Interviewer: What kind of surface does this nanobody cover on its target, a bacterial HEPN AbiU2-like domain-containing protein?

Designer: A patch of helices and loops where aromatic rings and prolines lie among charged side chains. Every structure and binding effect we discuss is computed from models, with nothing measured.

Interviewer: The target sequence is: MENFIKANLIRSDLVEIDRQLSEGFRHDMSTMLLVKQAFLTITNLVDFELTIRRLYKKHPQLSAKYKNNAKNYDFSKYLRNKFVGHIKPELITKAIEWKPELRYSLNSVDDQKMMYVFNLFVLETAINSYVAQDGKHKVFESETDLVYPPDFKRFLMYLETTIRSAMQFLDELCAALGEAIEKPIPQEQKLEYWQKAGETKFDFIKK

The starting nanobody is: DVQLVESGGGLVQPGGSLRLSCAASESIAGIRTLAWYRQGPGEQRELVAVIKRSGDTYYADSVKGRFTISRDNAKNMVYLLMSNLRPEDTAVYYCNRGFFGPWGQGTQVTVSS

Predicted starting complex, target first:
Amino acid sequence: MENFIKANLIRSDLVEIDRQLSEGFRHDMSTMLLVKQAFLTITNLVDFELTIRRLYKKHPQLSAKYKNNAKNYDFSKYLRNKFVGHIKPELITKAIEWKPELRYSLNSVDDQKMMYVFNLFVLETAINSYVAQDGKHKVFESETDLVYPPDFKRFLMYLETTIRSAMQFLDELCAALGEAIEKPIPQEQKLEYWQKAGETKFDFIKK
Amino acid sequence: DVQLVESGGGLVQPGGSLRLSCAASESIAGIRTLAWYRQGPGEQRELVAVIKRSGDTYYADSVKGRFTISRDNAKNMVYLLMSNLRPEDTAVYYCNRGFFGPWGQGTQVTVSS
């Protein structure tokens, strides 16, 4: 039951992320937050997959489906660690080194459109740091410039492929986990009762 | 700081050609992306062409097949060769490193019969 619920929680996040991104990629902070959430959710998948591998004995096709996309998932986990988790000083220093023009926009940090662009350049720096010893990018085989439209499209295609392949894997994983635990005792839940009980204005405590 | 100075604009008849130049004050070899933008009267600035340090190029649909961007890292120069010019190409043309940074004064291109 725990694994079935966990798999569905991860799957539900990806379903909603895919739905919103499929409406069109907007150059704004709300879309950047979806991208960050996608990296975090794929990381949750990567870590969870380590704990359910015994299931592959009965479901070897799941192992193959995961392995076909593992390179993409590992890249998302790397991006989550570098770009979303701890914003490490080394990443910012490298972003300024590679894009020194960022300093001309430091007085615009109250502008959310400008902060989207700062996020985009920091993301680009993280992408371009994911290189093999020969200097080639581990996923794209060449460096990425997100203001270069073909490179931006390549990144969006990577993101779409990663999210949708993860959803397909989780569809099959949830079905496999559900077979082991399905005990149909019909129970009706009235979500409107919970919603009414949960309607409380949240007040922040001042420092 | 790398300064980018545009030149080579002028008045030209429809169907004519111009070559714009962008002189850099320092080496451009480490600059990942260099681009030409343009801004017509009362219009927003728009991307025209991009060149990566790899040599890969991109063009806006409105200029594809007519304009050629190039970079010469040894001379610290970026070029925009414009052919088959049309009245709608009339604009101030700017050279820049990606999206940000200080914008130069640009170079005026006027296509008029």

Numbering runs sequentially along each chain, without an antibody scheme. We begin with K52I in binder loop CDR2. The lysine lies against target Y148, hydrogen-bonds to the backbone of E143 and forms a salt bridge with D151. Would this design be preferred over the start?

Designer: No, the start is predicted to bind better and remains the current lead. The variant has no reliable placement. Isoleucine can make neither polar interaction, which may matter in this particular setting.

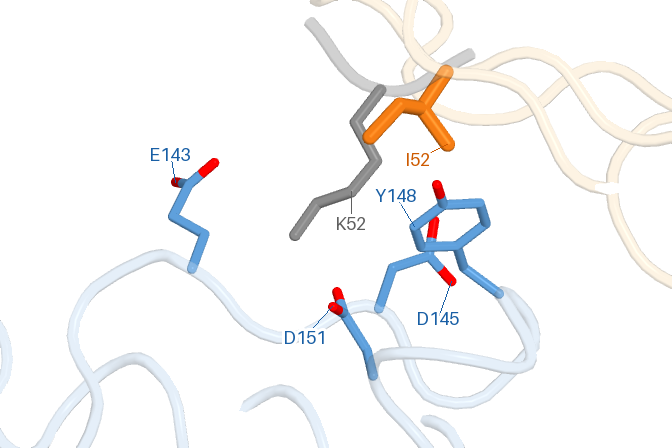
K52I beside target E143, D145, Y148 and D151, with the old side chain gray, the new one orange and target residues blue. Only one of the repeated predictions is pictured each time, with dashes for its possible hydrogen bonds; a bond that most other predictions lack is treated as absent in the text.

Interviewer: Also in CDR2, Y58 rests against target Y148, P149 and P150. Does Y58R enhance binding?

Designer: No, it reduces predicted binding, and the pose is uncertain. A flexible, charged arginine probably fits those rings less well than a flat aromatic face does.

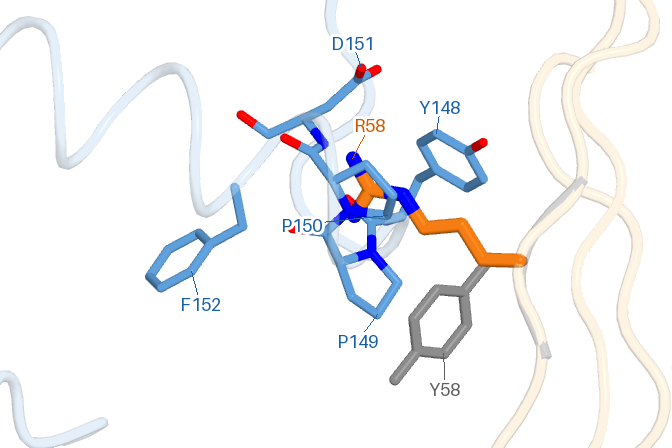
Y58R laid onto the earlier pose, with target Y148, P149, P150, D151 and F152.

Interviewer: In CDR3, P102 touches target Y104. With P102V, does the binder hold on as well as before?

Designer: No, it is expected to hold on less well. There are no dependable new contacts to inspect, but proline restricts the backbone, and valine may leave the loop less well shaped.

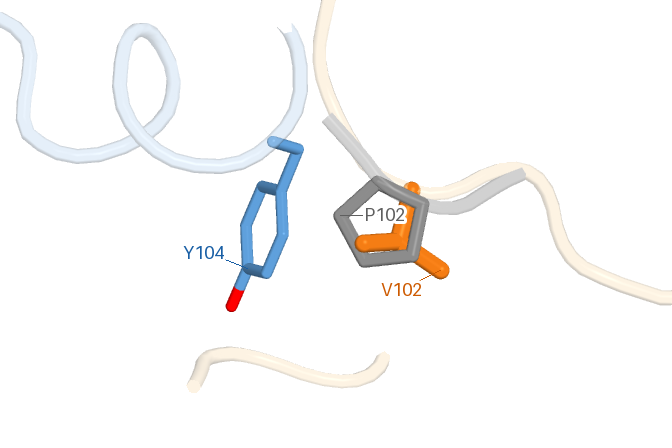
P102V beside target Y104.

Interviewer: T33 in CDR1 hydrogen-bonds to target D145 and sits against both it and V147. Is T33H a stronger binder?

Designer: No, weaker by prediction, with its position unresolved. The larger ring may not fit where threonine offers a hydroxyl and a methyl close to the backbone.

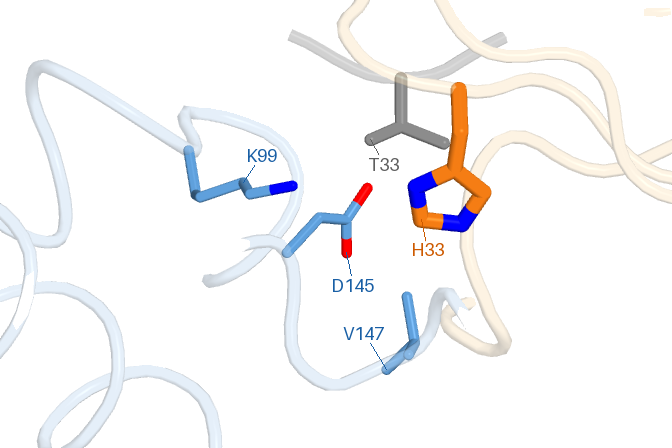
T33H with target K99, D145 and V147.

Interviewer: Back to binder Y58, on target Y148, P149 and P150. Would Y58A be preferred?

Designer: No, the current lead, still the start, binds better in the calculations. No clear pose emerges. Since alanine adds no charge, losing the broad ring is a plausible cost shared with the arginine edit.

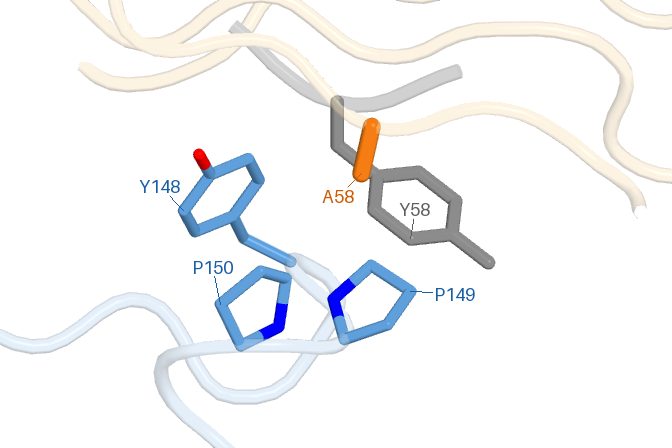
Y58A with target Y148, P149 and P150.

Interviewer: R97 in CDR3 contacts target P100 and E101, forming a salt bridge with the latter. Does R97H enhance binding?

Designer: Yes, predicted binding improves, and this becomes the current lead. Histidine lies against target E101 and Y104. Binder V2 gains target Y104, and binder F99 gains target H27 and L120. Meanwhile, binder R53 loses its bridge to target E143, and binder F100 leaves target M114. A compact ring may suit this spot better than a long cation, though the wider rearrangement could contribute.

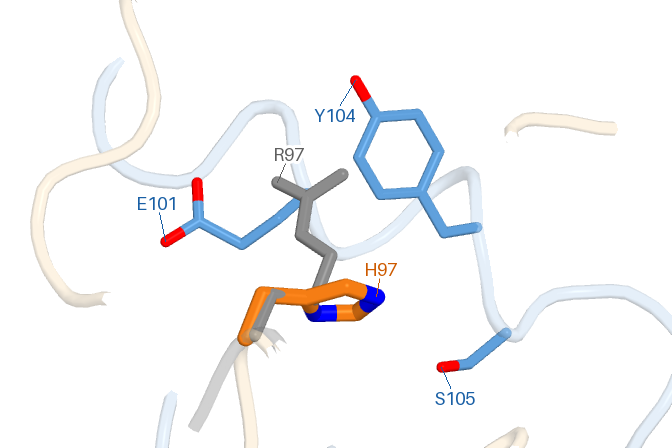
R97H with target E101, Y104 and S105, the old binder laid onto the new pose.

Interviewer: In that lead's CDR1, I31 touches target Y104, while R32 meets target W98 and K99 and pairs with E143. Binder K52 contacts target Y148 and D151. Does I31R+R32Y+K52I hold on as well?

Designer: No, its modelled hold is far weaker, with no trustworthy pose. Removing both salt bridges could be responsible, but the edits' effects cannot be separated.

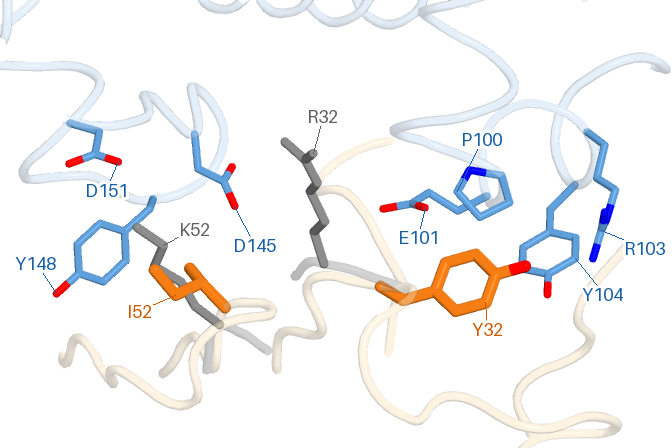
R32Y and K52I laid onto the earlier pose, with target P100, E101, R103, Y104, D145, Y148 and D151.

Interviewer: I31L+R32G+D56N changes the same CDR1 pair, plus D56 in CDR2, which grazes target Y148. Is it a stronger binder?

Designer: No, it is predicted to be equivalent, so the lead stays. L31 only brushes target P100 and E101, and G32 target E101 and D145. N56 settles against target Y148, while binder framework residue L47 loses target P149. Gains may offset losses, but the salt bridge from binder R32 appears dispensable in this combination.

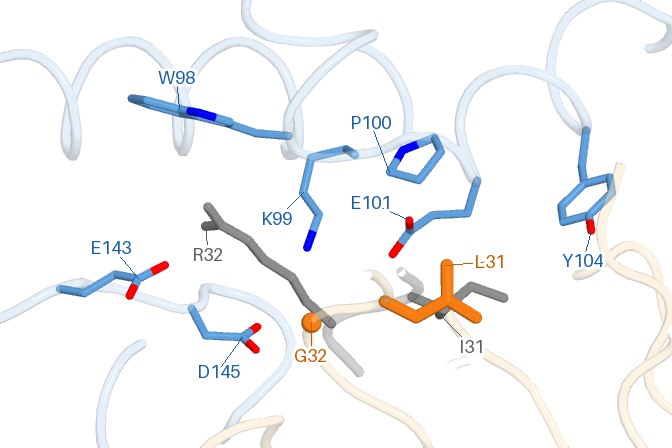
R32G and I31L with target W98, K99, P100, E101, Y104, E143 and D145.

Interviewer: F100 in CDR3 now lies against target H27, K113 and V117. Would F100L be preferred?

Designer: No, neither is predicted to bind better, and phenylalanine stays. Leucine meets target E101, V117 and F121, suggesting that a sizeable hydrophobic side chain can serve here without being aromatic.

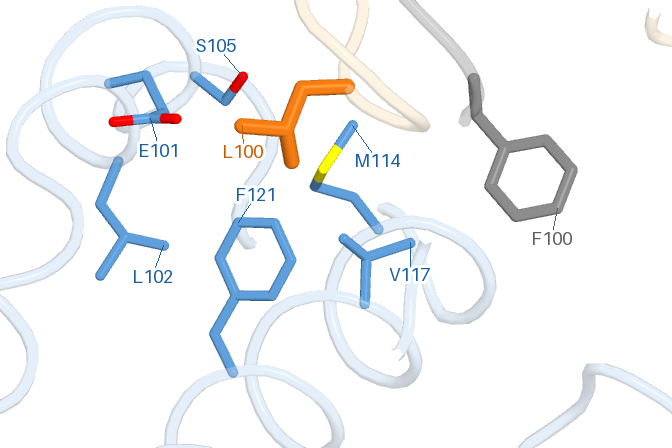
F100L with target E101, L102, S105, M114, V117 and F121, the old binder laid onto the new pose.

Interviewer: D56I+F99L+F100G replaces that phenylalanine, the aspartate near target Y148, and binder F99, which touches target H27, L120 and V147. Does it enhance binding?

Designer: No, computed binding falls sharply, and the binder cannot be placed with confidence. Glycine removes the hydrophobic bulk that leucine preserved and may loosen CDR3, although either accompanying edit could also hurt.

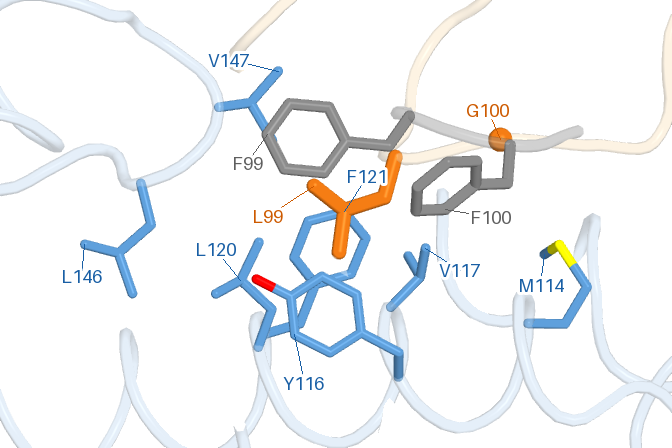
F99L and F100G laid onto the earlier pose, with target M114, Y116, V117, L120, F121, L146 and V147.

Interviewer: Binder K52 still rests on target Y148 and pairs with D151. Does K52M hold on as well?

Designer: No, far less well by prediction, and its contacts are uncertain. Methionine keeps much of lysine's length without the charge, so this lead may depend on the salt bridge.

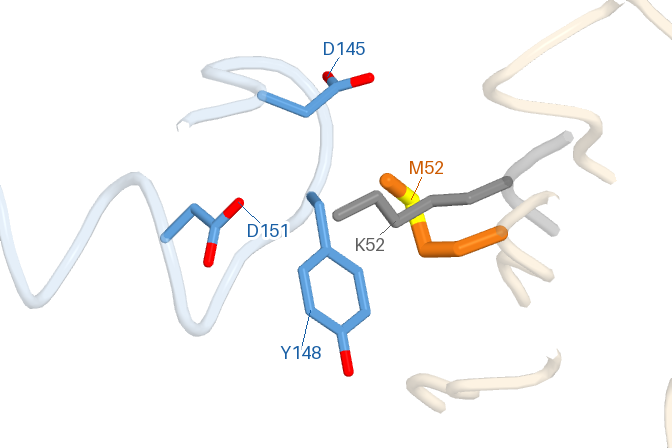
K52M with target D145, Y148 and D151.

Interviewer: Consider Y58W+H97F+F99E. Binder Y58 covers target Y148, P149 and P150, binder H97 meets target E101 and Y104, and binder F99 touches target H27, L120 and V147. Is this design stronger?

Designer: Yes, it is predicted to be far stronger, and all three edits enter the current lead. W58 and F97 keep their predecessors' partners, while E99 lies against target V117. Elsewhere, binder E26 and T33 gain hydrogen bonds to target Y104 and K99 respectively, and binder F100 reaches target F118. Larger, more hydrophobic rings at 58 and 97 may cover their patches more fully, but no single edit can take the credit.

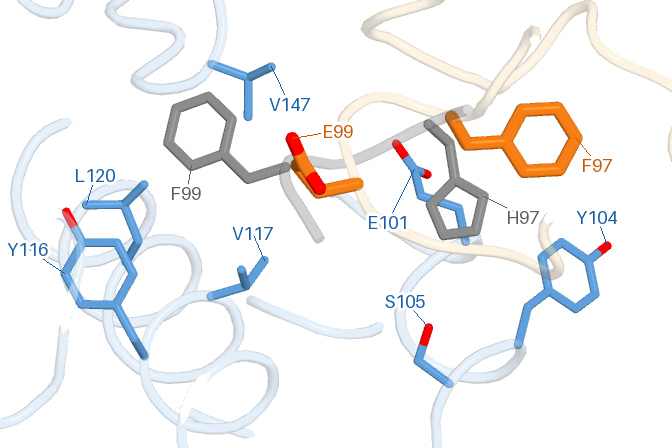
F99E and H97F with target E101, Y104, S105, Y116, V117, L120 and V147.

Interviewer: G98 in CDR3 makes only glancing contact with target F121 and V147. Does G98L enhance binding?

Designer: No, it reduces modelled binding. Leucine does nestle against target V147, but binder T33 loses its hydrogen bond to target K99, and binder L47 and F97 lose target P149 and E101 respectively. The added bulk may push the surrounding interface out of position.

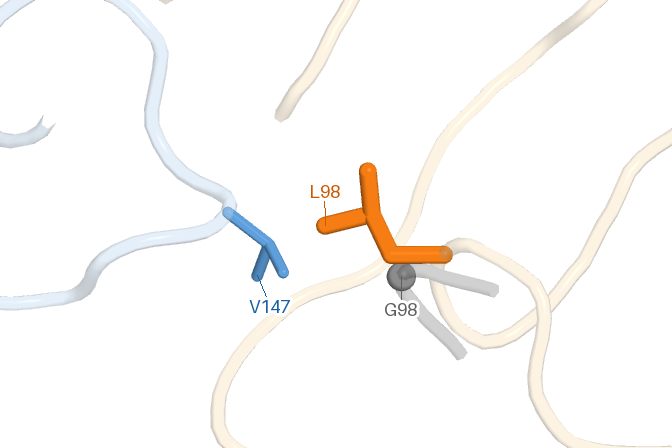
G98L beside target V147.

Interviewer: I31D+R32Q+G98I changes that glycine along with binder I31, now on target E101, and binder R32, on target W98, K99 and E143. Does it hold on as well?

Designer: No, the expected hold is weaker. D31 has no steady partner, Q32 shifts to target P100 and E101, and I98 skims target V117 and F121. Binder T33 again loses target K99, and binder E99 loses target V117. Crowding at position 98 would fit both designs, though the CDR1 edits may contribute.

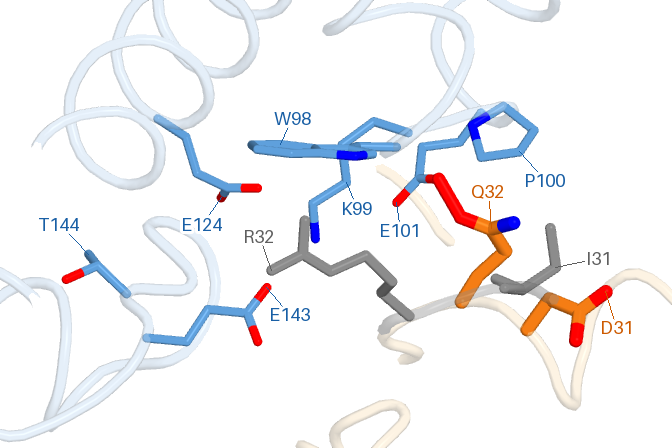
R32Q and I31D with target W98, K99, P100, E101, E124, E143 and T144.

Interviewer: Binder F97 sits against target E101 and Y104. Is F97Y a stronger binder?

Designer: No, the prediction is about the same, so phenylalanine remains. Tyrosine keeps target Y104 but not E101, and the bond from binder T33 to target K99 disappears. The ring seems to be what counts, with no net benefit from the hydroxyl.

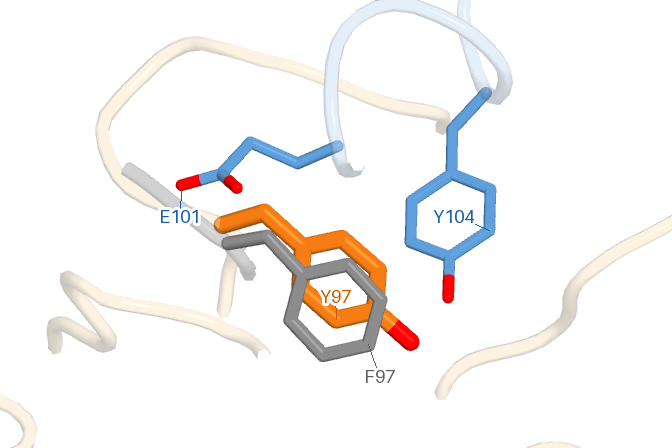
F97Y with target E101 and Y104.

Interviewer: Binder R32 lies along target W98 and K99 and forms a salt bridge with E143. Would R32K be preferred?

Designer: No, neither has the edge in predicted binding, and arginine stays. Lysine reproduces those contacts, presumably because it too carries a positive charge on a long chain.

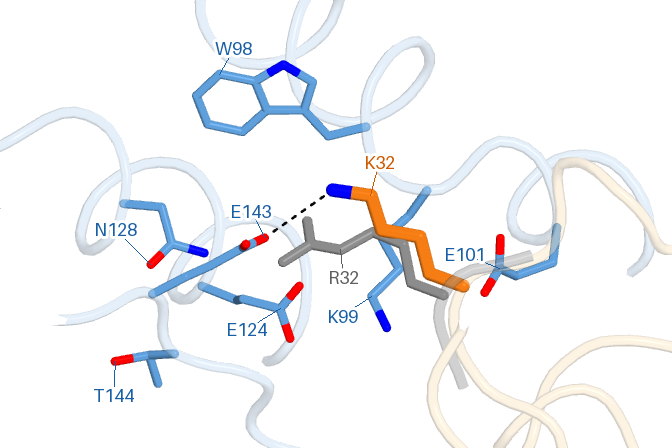
R32K with target W98, K99, E101, E124, N128, E143 and T144.

Interviewer: Binder W58 covers target Y148, P149 and P150. Does W58H enhance binding?

Designer: No, computed binding drops. Histidine touches the same residues, but its smaller, more polar ring probably covers them less well. Binder E26 gains packing against target Y104, while binder T33 loses its bond to target K99 and binder F100 loses target E101 and L102.

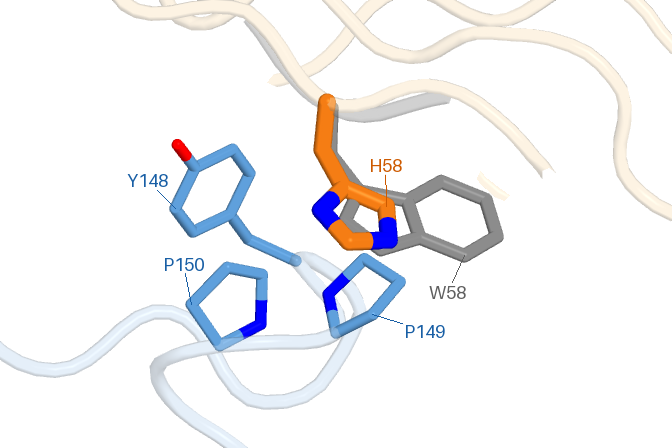
W58H with target Y148, P149 and P150.

Interviewer: In the current lead, binder K52 touches target Y148 and forms a salt bridge with D151. With K52I, does it hold on as well?

Designer: Yes, and even better by prediction, making this the current lead. Isoleucine fits against target D145 and Y148, and binder R53 regains its salt bridge to target E143. Binder R32 loses target K99, while target Y148 loses contact with binder V50 and its hydrogen bond with the backbone of binder T57. The same edit hurt the starting design, so the intervening changes may seat the binder in a way that lets packing and a neighbouring salt bridge replace lysine's contribution.

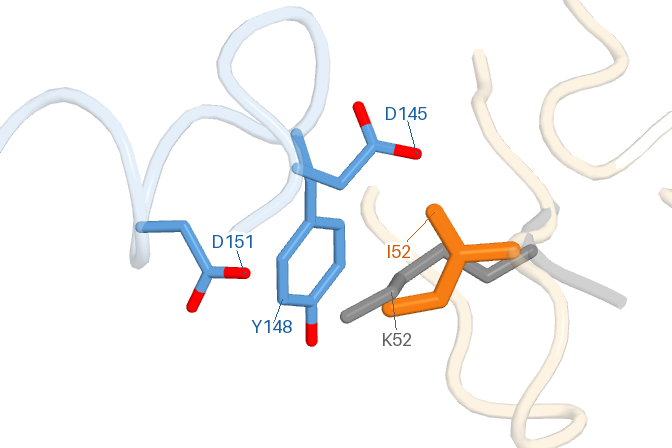
K52I with target D145, Y148 and D151.

Interviewer: Which design is best overall?

Designer: That one, carrying K52I+Y58W+R97F+F99E relative to the start. It is predicted to bind far better than the starting nanobody, with a confidently modelled interface.

Its sequence is: DVQLVESGGGLVQPGGSLRLSCAASESIAGIRTLAWYRQGPGEQRELVAVIIRSGDTWYADSVKGRFTISRDNAKNMVYLLMSNLRPEDTAVYYCNFGEFGPWGQGTQVTVSS

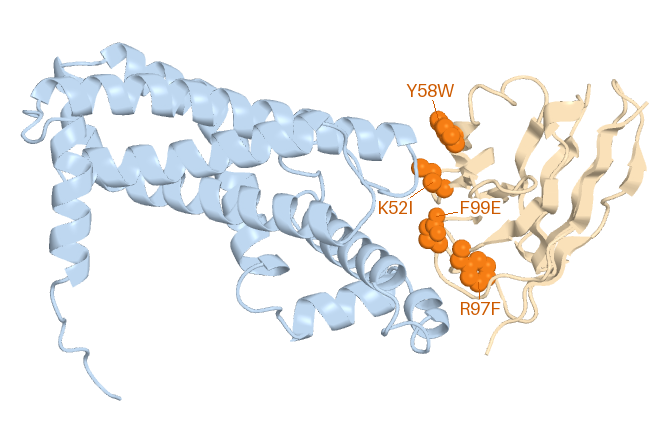
The whole final complex, with the target pale blue, the binder pale orange and side chains that differ from the start as orange spheres.

Interviewer: What does this target want from a binder?

Designer: The predictions favor a broad aromatic at binder position 58, over target Y148, P149 and P150, and phenylalanine or tyrosine at 97, against target Y104. They favor hydrophobic bulk at binder 100, near target V117 and F121, and threonine at binder 33, bonding to target D145. Arginine or lysine at binder 32 can pair with target E143, though one combination does equally well without either. Glutamate at binder 99 belongs to the best design, but its own contribution is unknown.

They discourage small or charged replacements at binder 58, histidine at 33, bulk in place of glycine at 98, and valine in place of proline at 102. Binder position 52 depends on its surroundings: lysine is favored in the earlier designs, and isoleucine once the binder carries W58, F97 and E99.